Engineer: The target is acyl dehydratase 2 from Achromobacter.

Target sequence: MAEPTDIGTILSRGTATAEMGRLKFFSKAIGENNPIYFEESAALAAGYRGIPIPPTFLFCLNGEAAASSNTMSRLQLDLARVLHAEQAFTYKKMAYAGDVLQFETKVADVYDKKDGQLHFVVLETAVSDVNGDAVAQLRSTIVERRNG

Starting minibinder: MEKLNGALVIDKKTKLYYLIKAKGKTEEEILEIAKEIAEIEDPEIVLPVEKVYKLLIENIKKNPEGVKIRIRFYDKRMTKKEFKEIFED

Predicted complex (target, then binder):
Amino acid sequence: MAEPTDIGTILSRGTATAEMGRLKFFSKAIGENNPIYFEESAALAAGYRGIPIPPTFLFCLNGEAAASSNTMSRLQLDLARVLHAEQAFTYKKMAYAGDVLQFETKVADVYDKKDGQLHFVVLETAVSDVNGDAVAQLRSTIVERRNG
Amino acid sequence: MEKLNGALVIDKKTKLYYLIKAKGKTEEEILEIAKEIAEIEDPEIVLPVEKVYKLLIENIKKNPEGVKIRIRFYDKRMTKKEFKEIFED
């Protein structure tokens, strides 16, 4: 069970590369047809530095960057009872295909609702480029349901 | 009968925006999901989800610090009461 004293704990640090094949697959999966996600020439013509990472795909890259970190186990959360309730993104700059991004995830908040029947853990992930410049912040709200 | 992959929905009472992902659904079905599952009191469809993603990427390019995205997930294992309790103040 995560506790308020866990606030500020760094759960994972990792990197992920925004690989072109993964970006195109994601774009197709969400029904995206805009050529800026598939052709570099179209992206350049539209004023992008390269093929941009589609909105929200940073969440998928964070999953790759954190894959070995056992985050739920370290927080003592029962995966059978866990729901991903909310995902938030705040951007600082655009990121593009081929970029190597750094992800650092920490516990931002821990609290209960309904007399401890709903246990909340909020995670924040700082996303930065190879120079350490901020790209985005991700915020995940995880809820563990309890029967008592 | 036109089918969508989801839509941006405004609650006209609260002025809050919601993105509802619902592949192969009509506007009426998306509004029913908004009312019954997401508990949006007075929902109206603003844009199909494809147009929302186009606007988001353009805004991230133009003014990234003005872009804040917040997605709430429906899980069918939740009751309507649990969904409300997760997101109520």
């Amino acid at each position: 069970m995560a506790e308020p004293t866990d606030i500020g704990t760094i759960l994972s640090r990792g990197t992920a590369t925004a690989e072109m094949g993964r970006l195109k697959f994601f774009s197709k999966a969400i029904g995206e047809n805009n050529p800026i996600y598939f052709e570099e020439s179209a992206a350049l013509a539209a004023g992008y530095r390269g093929i941009p990472i589609p909105p929200t795909f940073l969440f998928c890259l964070n999953g790759e960057a954190a894959a070995s970190s056992n985050t739920m186990s370290r927080l003592q959360l029962d995966l059978a009872r866990v729901l991903h309730a909310e995902q938030a993104f705040t951007y600082k700059k655009m990121a593009y295909a081929g970029d190597v991004l750094q992800f650092e995830t920490k516990v931002a908040d821990v609290y209960d609702k309904k007399d401890g029947q709903l246990h909340f853990v909020v995670l924040e992930t700082a996303v930065s480029d190879v120079n350490g410049d901020a790209v985005a912040q991700l915020r995940s709200t995880i809820v563990e349901r309890r029967n008592g | 009968m036109e089918k969508l992959n989801g839509a941006l929905v405004i609650d006209k009472k609260t002025k809050l925006y919601y993105l509802i992902k619902a592949k192969g659904k009509t506007e009426e079905e998306i509004l029913e999901i908004a009312k019954e599952i997401a508990e949006i009191e007075d929902p109206e469809i603003v844009l199909p989800v494809e147009k929302v993603y186009k606007l988001l990427i353009e805004n991230i390019k133009k003014n990234p610090e003005g872009v804040k995205i917040r997605i709430r997930f429906y899980d069918k294992r939740m009751t309507k009461k649990e969904f409300k309790e997760i997101f109520e103040d």

Analyst: All structures and binding effects here are computed estimates that would need experimental confirmation.

Engineer: With I71->L, D75->I and M78->F, does the binder hold the target more or less avidly?

Analyst: Much less avidly, the prediction says. Binder I71, on a strand, made a backbone hydrogen bond with target Q87, while loop residues D75 and M78 rested against target L83. The variant cannot be placed reliably, so the cause is unclear.

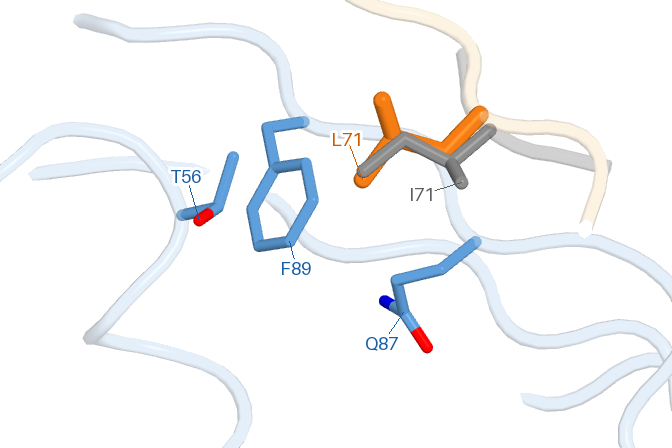
I71->L near target Q87 and F89, with the old side chain gray, the new one orange and target residues blue. Dashes in these pictures mark polar contacts in a single prediction; the text follows the consensus of the predictions, so the two can differ.

Engineer: How does a variant with A38->L, I60->V and I86->W rank against the start?

Analyst: Far above it in predicted binding, making it the best design so far. In the binder's second helix, W86 keeps the backbone bond to target K113 and contact with V143, exchanging target F120 for L83 and A85. In the binder's loop, V60 retains target Y91 but gives up P55 and M94. Binder L38 makes no lasting target contact. The indole may cover more nonpolar surface, but no mutation is isolated.

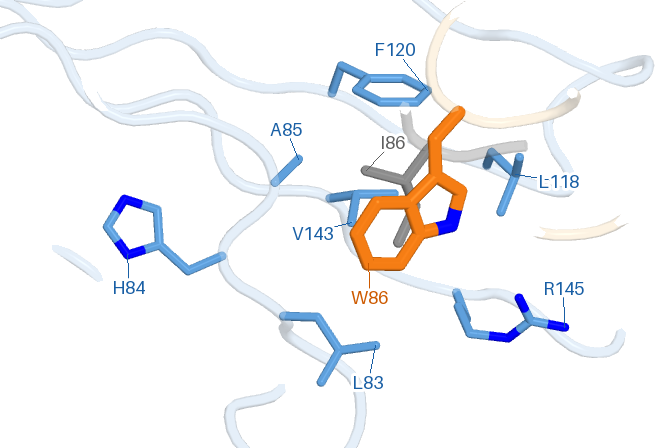
I86->W among target L83, A85, F120 and V143.

Engineer: How do I57->W, V60->I and V67->P alter recognition of the target?

Analyst: Predicted recognition worsens sharply, with no dependable binding mode. Binder I57 lay against target Y37 and P54, V60 against target Y91, and V67 paired with Y91's backbone. Proline lacks an amide hydrogen and could disrupt that pairing, while tryptophan might crowd the loop.

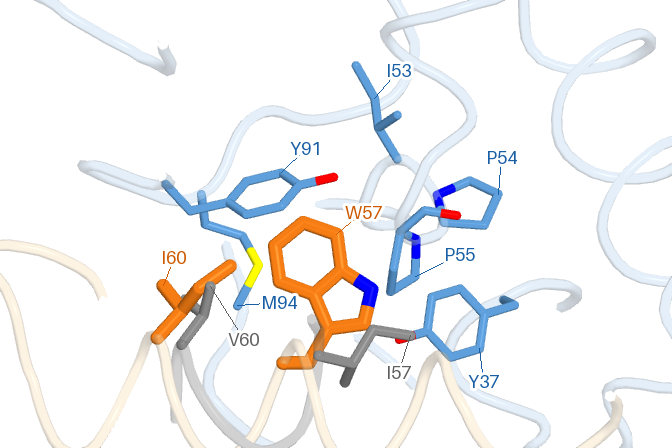
I57->W and V60->I near target Y37, P54, P55 and Y91.

Engineer: Suppose we introduce Y53->W and V67->S. What happens to binding?

Analyst: It is predicted to decrease. In the binder's loop, W53 still meets target I30 and T56 but loses tyrosine's hydrogen bond to target E32. Binder S67 keeps the backbone bond to target Y91, though serine generally favors a strand less than valine does.

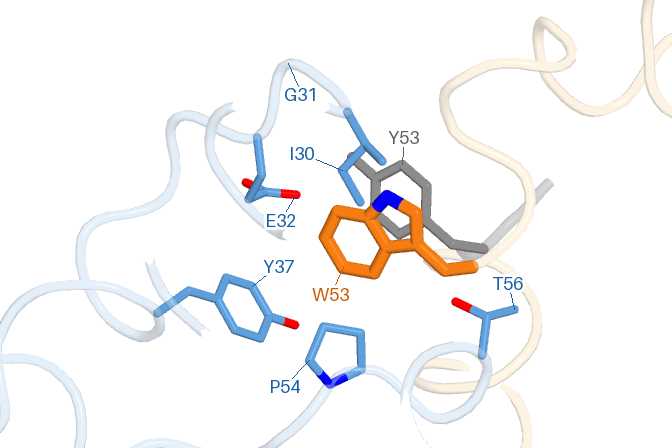
Y53->W beside target I30, E32 and T56.

Engineer: Is the variant with I57->F and G66->F predicted to bind more strongly?

Analyst: No, far more weakly. Binder F57 adds target E32 and P55 to Y37 and P54, and loop residue F66 bonds to the backbone of target Y91, which glycine only grazed. These added contacts don't explain the drop.

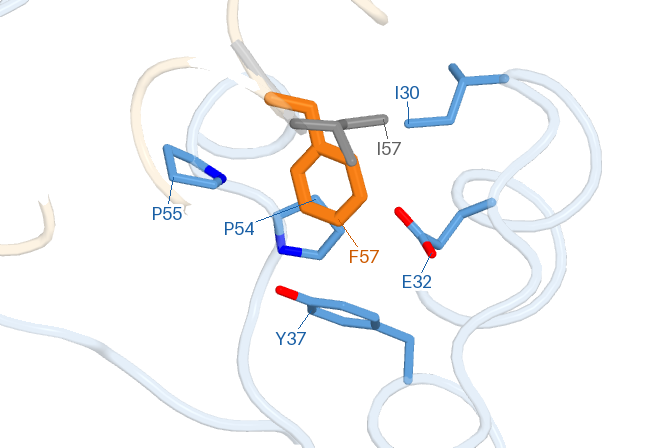
I57->F near target E32, Y37, P54 and P55, with the old binder laid onto the new pose.

Engineer: After Y53->H, K61->H and F87->I, is binding more or less avid?

Analyst: Much less avid, as modelled. Binder H53 hydrogen-bonds to target T56 instead of E32, and H61 gains a bond to target Y37. In the second helix, I87 loses phenylalanine's contact with target A85. The new polar bonds may not repay what is lost.

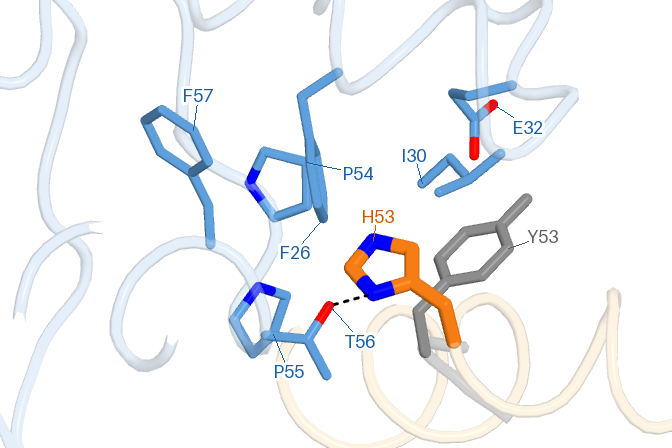
Y53->H near target I30, E32 and T56.

Engineer: Where does I69->V with E82->S rank against the best design so far?

Analyst: Far below, and the predicted placement is unreliable. Binder I69 paired with the backbone of target F89, while helix residue E82 only brushed target R145. Valine can make the same backbone bond, so the contacts offer little explanation.

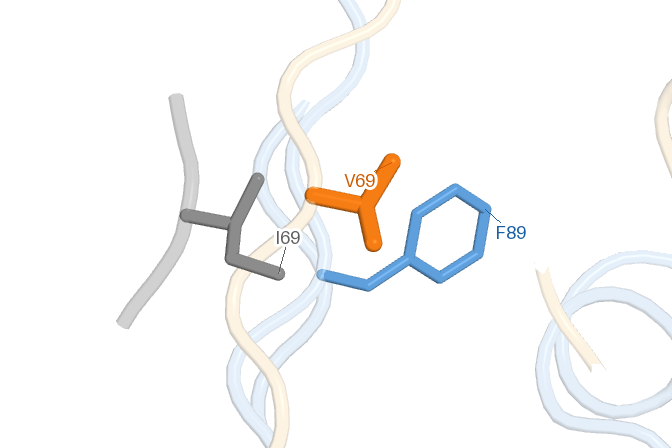
I69->V beside target F89.

Engineer: What do K68->R, F73->R and F87->L do to recognition?

Analyst: It deteriorates greatly in the prediction, leaving no trustworthy arrangement. On the binder's strand, K68 touched target T90 and F73 lay across target H84 through Q87. Binder F87 also met target A85. Removing both rings may strip nonpolar cover from that patch.

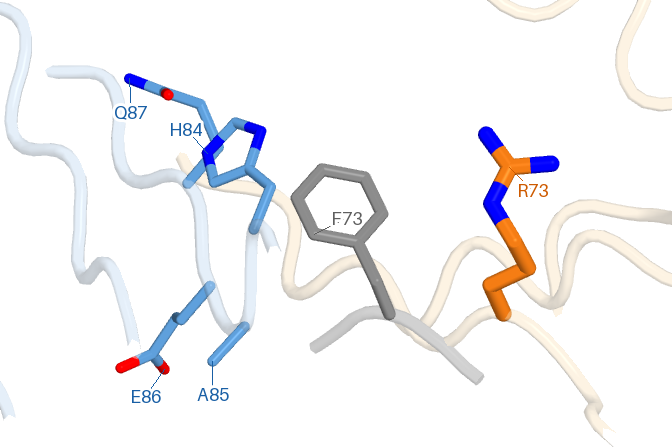
F73->R near target H84 through Q87, with the variant laid onto the earlier design's pose.

Engineer: What happens to binding with P64->L and I71->K?

Analyst: Predicted binding falls steeply, and the complex is uncertain. Binder P64 hardly reached target K92, but may stiffen its loop. Lysine at 71 puts a charge where isoleucine paired with target Q87, which could unsettle the strand.

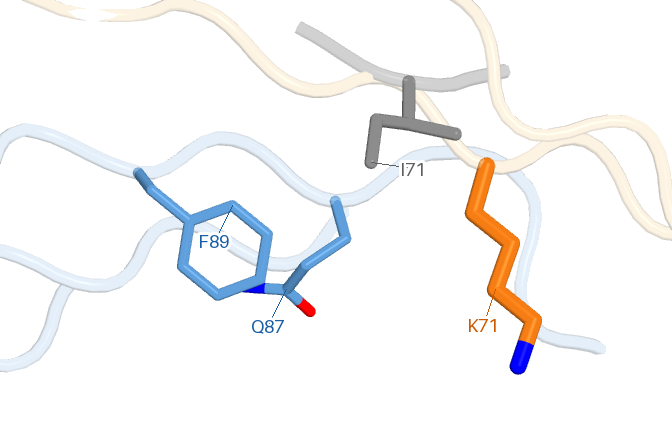
I71->K near target Q87 and F89, with the variant laid onto the earlier design's pose.

Engineer: Should R70->I with R72->S bind more strongly?

Analyst: No, it is expected to bind far more weakly, with no reliable docking. Both arginines on the binder's strand formed salt bridges with target E86. Neither replacement is charged, so lost electrostatic pairing is a plausible cause.

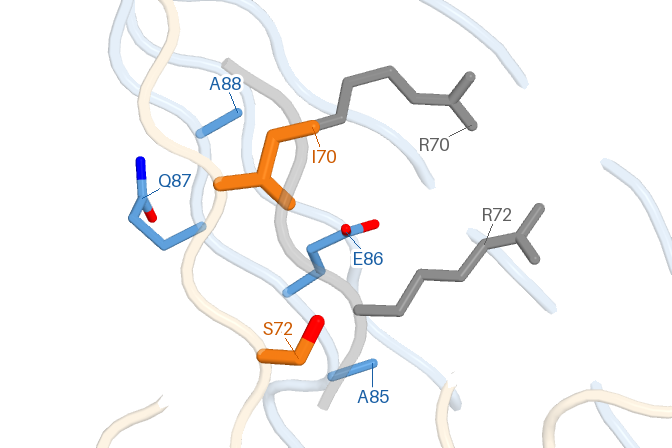
R70->I and R72->S around target E86.

Engineer: Do Y53->L, E85->D and F87->L make binding more or less avid?

Analyst: Much less avid by prediction, without a credible placement. Binder Y53 hydrogen-bonded to target E32, which leucine's side chain cannot do. Aspartate may be too short to preserve binder E85's salt bridge with target K114, and F87's ring leaves target A85.

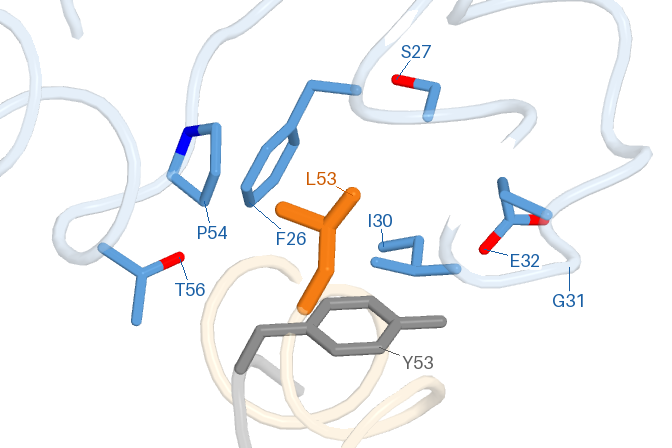
Y53->L near target I30, E32 and T56.

Engineer: How does L56->K with W86->I rank?

Analyst: Higher in predicted binding, so it becomes the best design so far. In the binder's loop, K56 gives up leucine's contacts with target P55 and F89 and just skims target E32. Nearby, binder I57 gains target Y91, and V60 gains target K92 and K93. The restored I86 returns to target F120. The loop may sit better, though the mutations can't be separated. Tryptophan at 86 is evidently dispensable here.

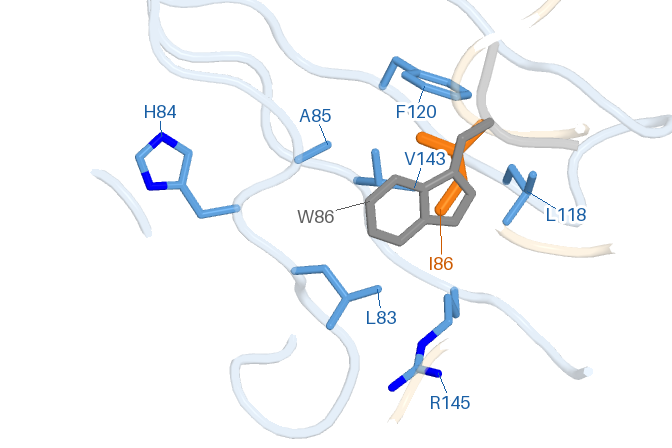
W86->I among target L83, A85, F120 and V143.

Engineer: How do I57->L and K76->D change recognition?

Analyst: Computed recognition is about the same, so neither is kept. Binder L57 retains target P55 and Y91 and adds M94, while V60 loses its contacts, perhaps an even trade. Binder loop position 76 has no persistent target contact with either charge.

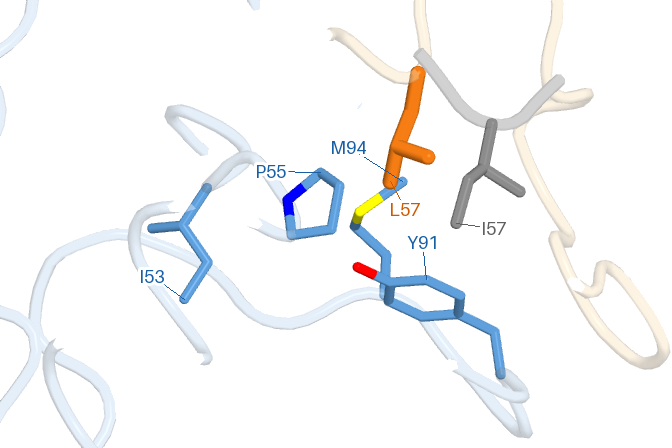
I57->L beside target P55, Y91 and M94.

Engineer: Suppose we make V52->F, I71->L and I86->V. What happens to binding?

Analyst: It decreases in the model. Binder F52, like valine, scarcely reaches target T56, L71 still pairs with target Q87, and V86 keeps target K113 and F120. Elsewhere, binder R72's salt bridge to target E86 and binder E85's backbone bond to target K113 disappear, suggesting an indirect effect.

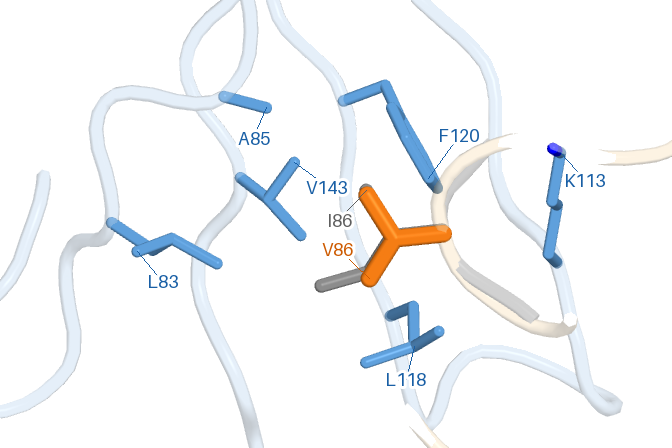
I86->V near target K113, F120 and V143.

Engineer: Is V67->I with R72->Q predicted to bind more strongly?

Analyst: No, much more weakly. Binder I67 loses the backbone bond to target Y91 and only grazes target F89. Neutral Q72 lets go of target E86. Both strand pairing and charge pairing suffer, and either could matter.

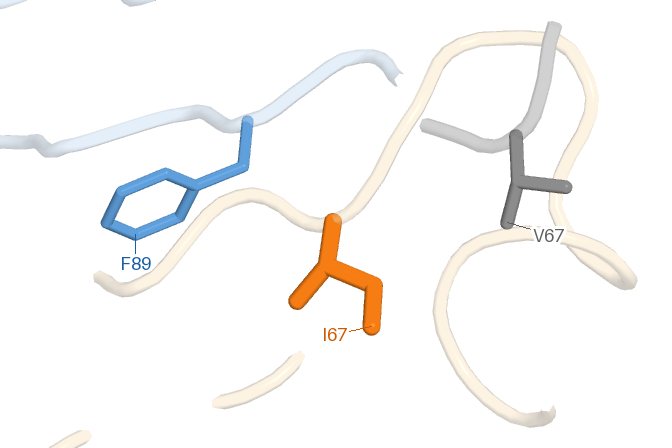
V67->I near target F89, with the old binder laid onto the new pose.

Engineer: After Y53->R, K54->L and E85->A, is binding more or less avid?

Analyst: Neither, by prediction, and the best design so far stands. Binder R53 keeps tyrosine's contacts with target F26 and I30, probably through its long aliphatic stem, and the backbone bond to target T56. Binder L54 settles against target I30 and E32, possibly offsetting the salt bridge to target K114 lost at binder position 85.

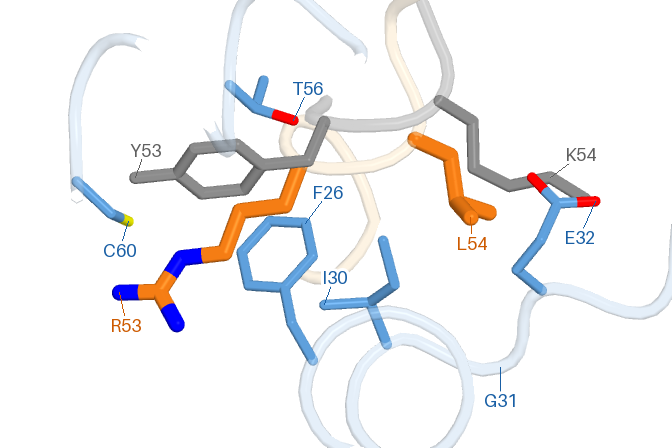
Y53->R and K54->L near target F26, I30, E32 and T56.

Engineer: Where does the variant with P64->S, E65->W and I71->S rank?

Analyst: Far lower, with no convincing predicted complex. Binder P64 and E65 made only glancing contact around target K92. Serine at 71 removes a branched, strand-favoring side chain opposite target Q87, which may weaken the pairing.

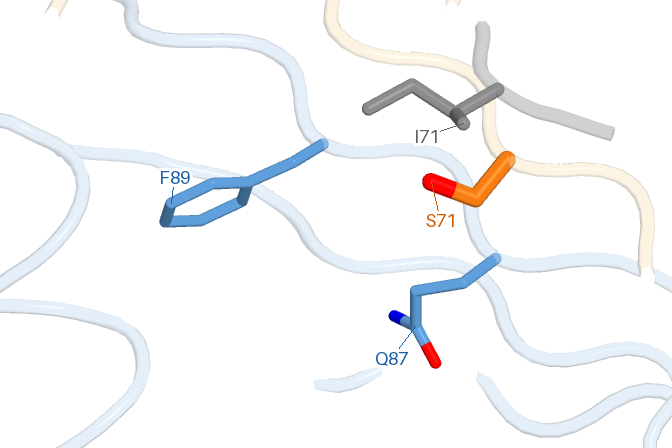
I71->S near target Q87 and F89.

Engineer: How do E65->I and I69->E alter recognition?

Analyst: Predicted recognition worsens. Binder position 65 stays peripheral, and V60 loses target K92. Binder E69 keeps the backbone bond to target F89 and adds contact with target Y91, but a carboxylate may be costly beside those aromatic rings.

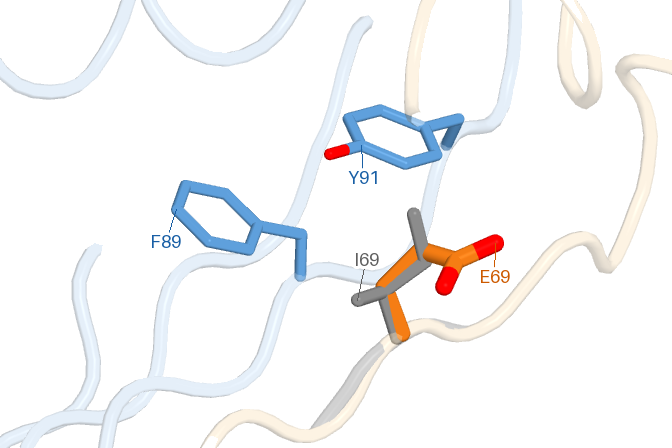
I69->E beside target F89 and Y91.

Engineer: What happens to binding with V60->I, R72->L and F73->V?

Analyst: It is predicted to drop sharply. Binder I60 meets target P55 instead of Y91 through K93. Binder L72 still touches target E86 but cannot form a salt bridge. The smaller V73 keeps its backbone bond to target A85 while losing target E86 and Q87.

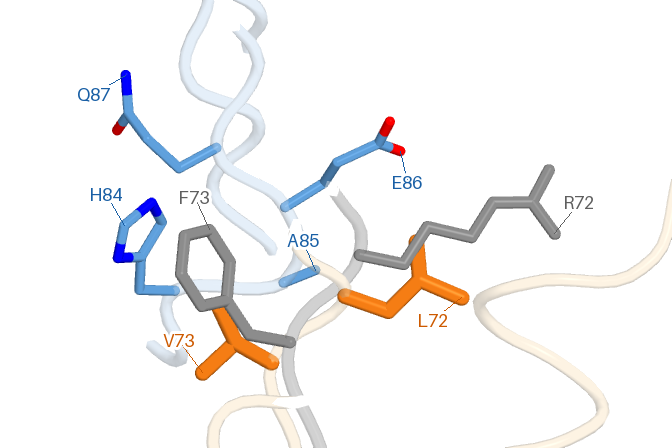
F73->V and R72->L along target H84 through Q87.

Engineer: Which design is best overall, and what does this target want?

Analyst: The best carries A38->L, L56->K and I60->V, with I86 restored. Its interface is confidently modelled, and its predicted binding is far better than the start's.

Final sequence: MEKLNGALVIDKKTKLYYLIKAKGKTEEEILEIAKEILEIEDPEIVLPVEKVYKLKIENVKKNPEGVKIRIRFYDKRMTKKEFKEIFED

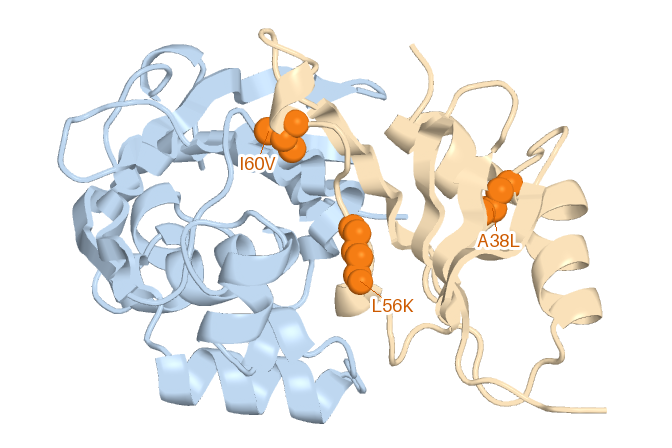
The final complex, with the target pale blue, the binder pale orange and side chains differing from the start as orange spheres.

Analyst: Mutations always came in groups, so individual preferences are inferences. The predictions favor a binder strand in which V67, I69, I71 and F73 pair with the backbones of target Y91, F89, Q87 and A85. They favor branched nonpolar side chains at 67, 69 and 71, a ring at 73, and arginines at 70 and 72 facing target E86.

In the binder's loop, they favor tyrosine, or possibly arginine, at 53 against target F26 and I30, isoleucine or leucine at 57 against target P55 and Y91, and valine at 60. In the second helix, they favor isoleucine at 86 by target F120, with tryptophan also accommodated, and phenylalanine at 87 by target A85. Binder E82 and E85 pair with target R145 and K114, though E85's charge appears negotiable.

The predictions argue against proline or polar replacements at the strand's pairing positions, aromatic bulk at 57, neutralizing R72, and removing the ring of F73 or F87.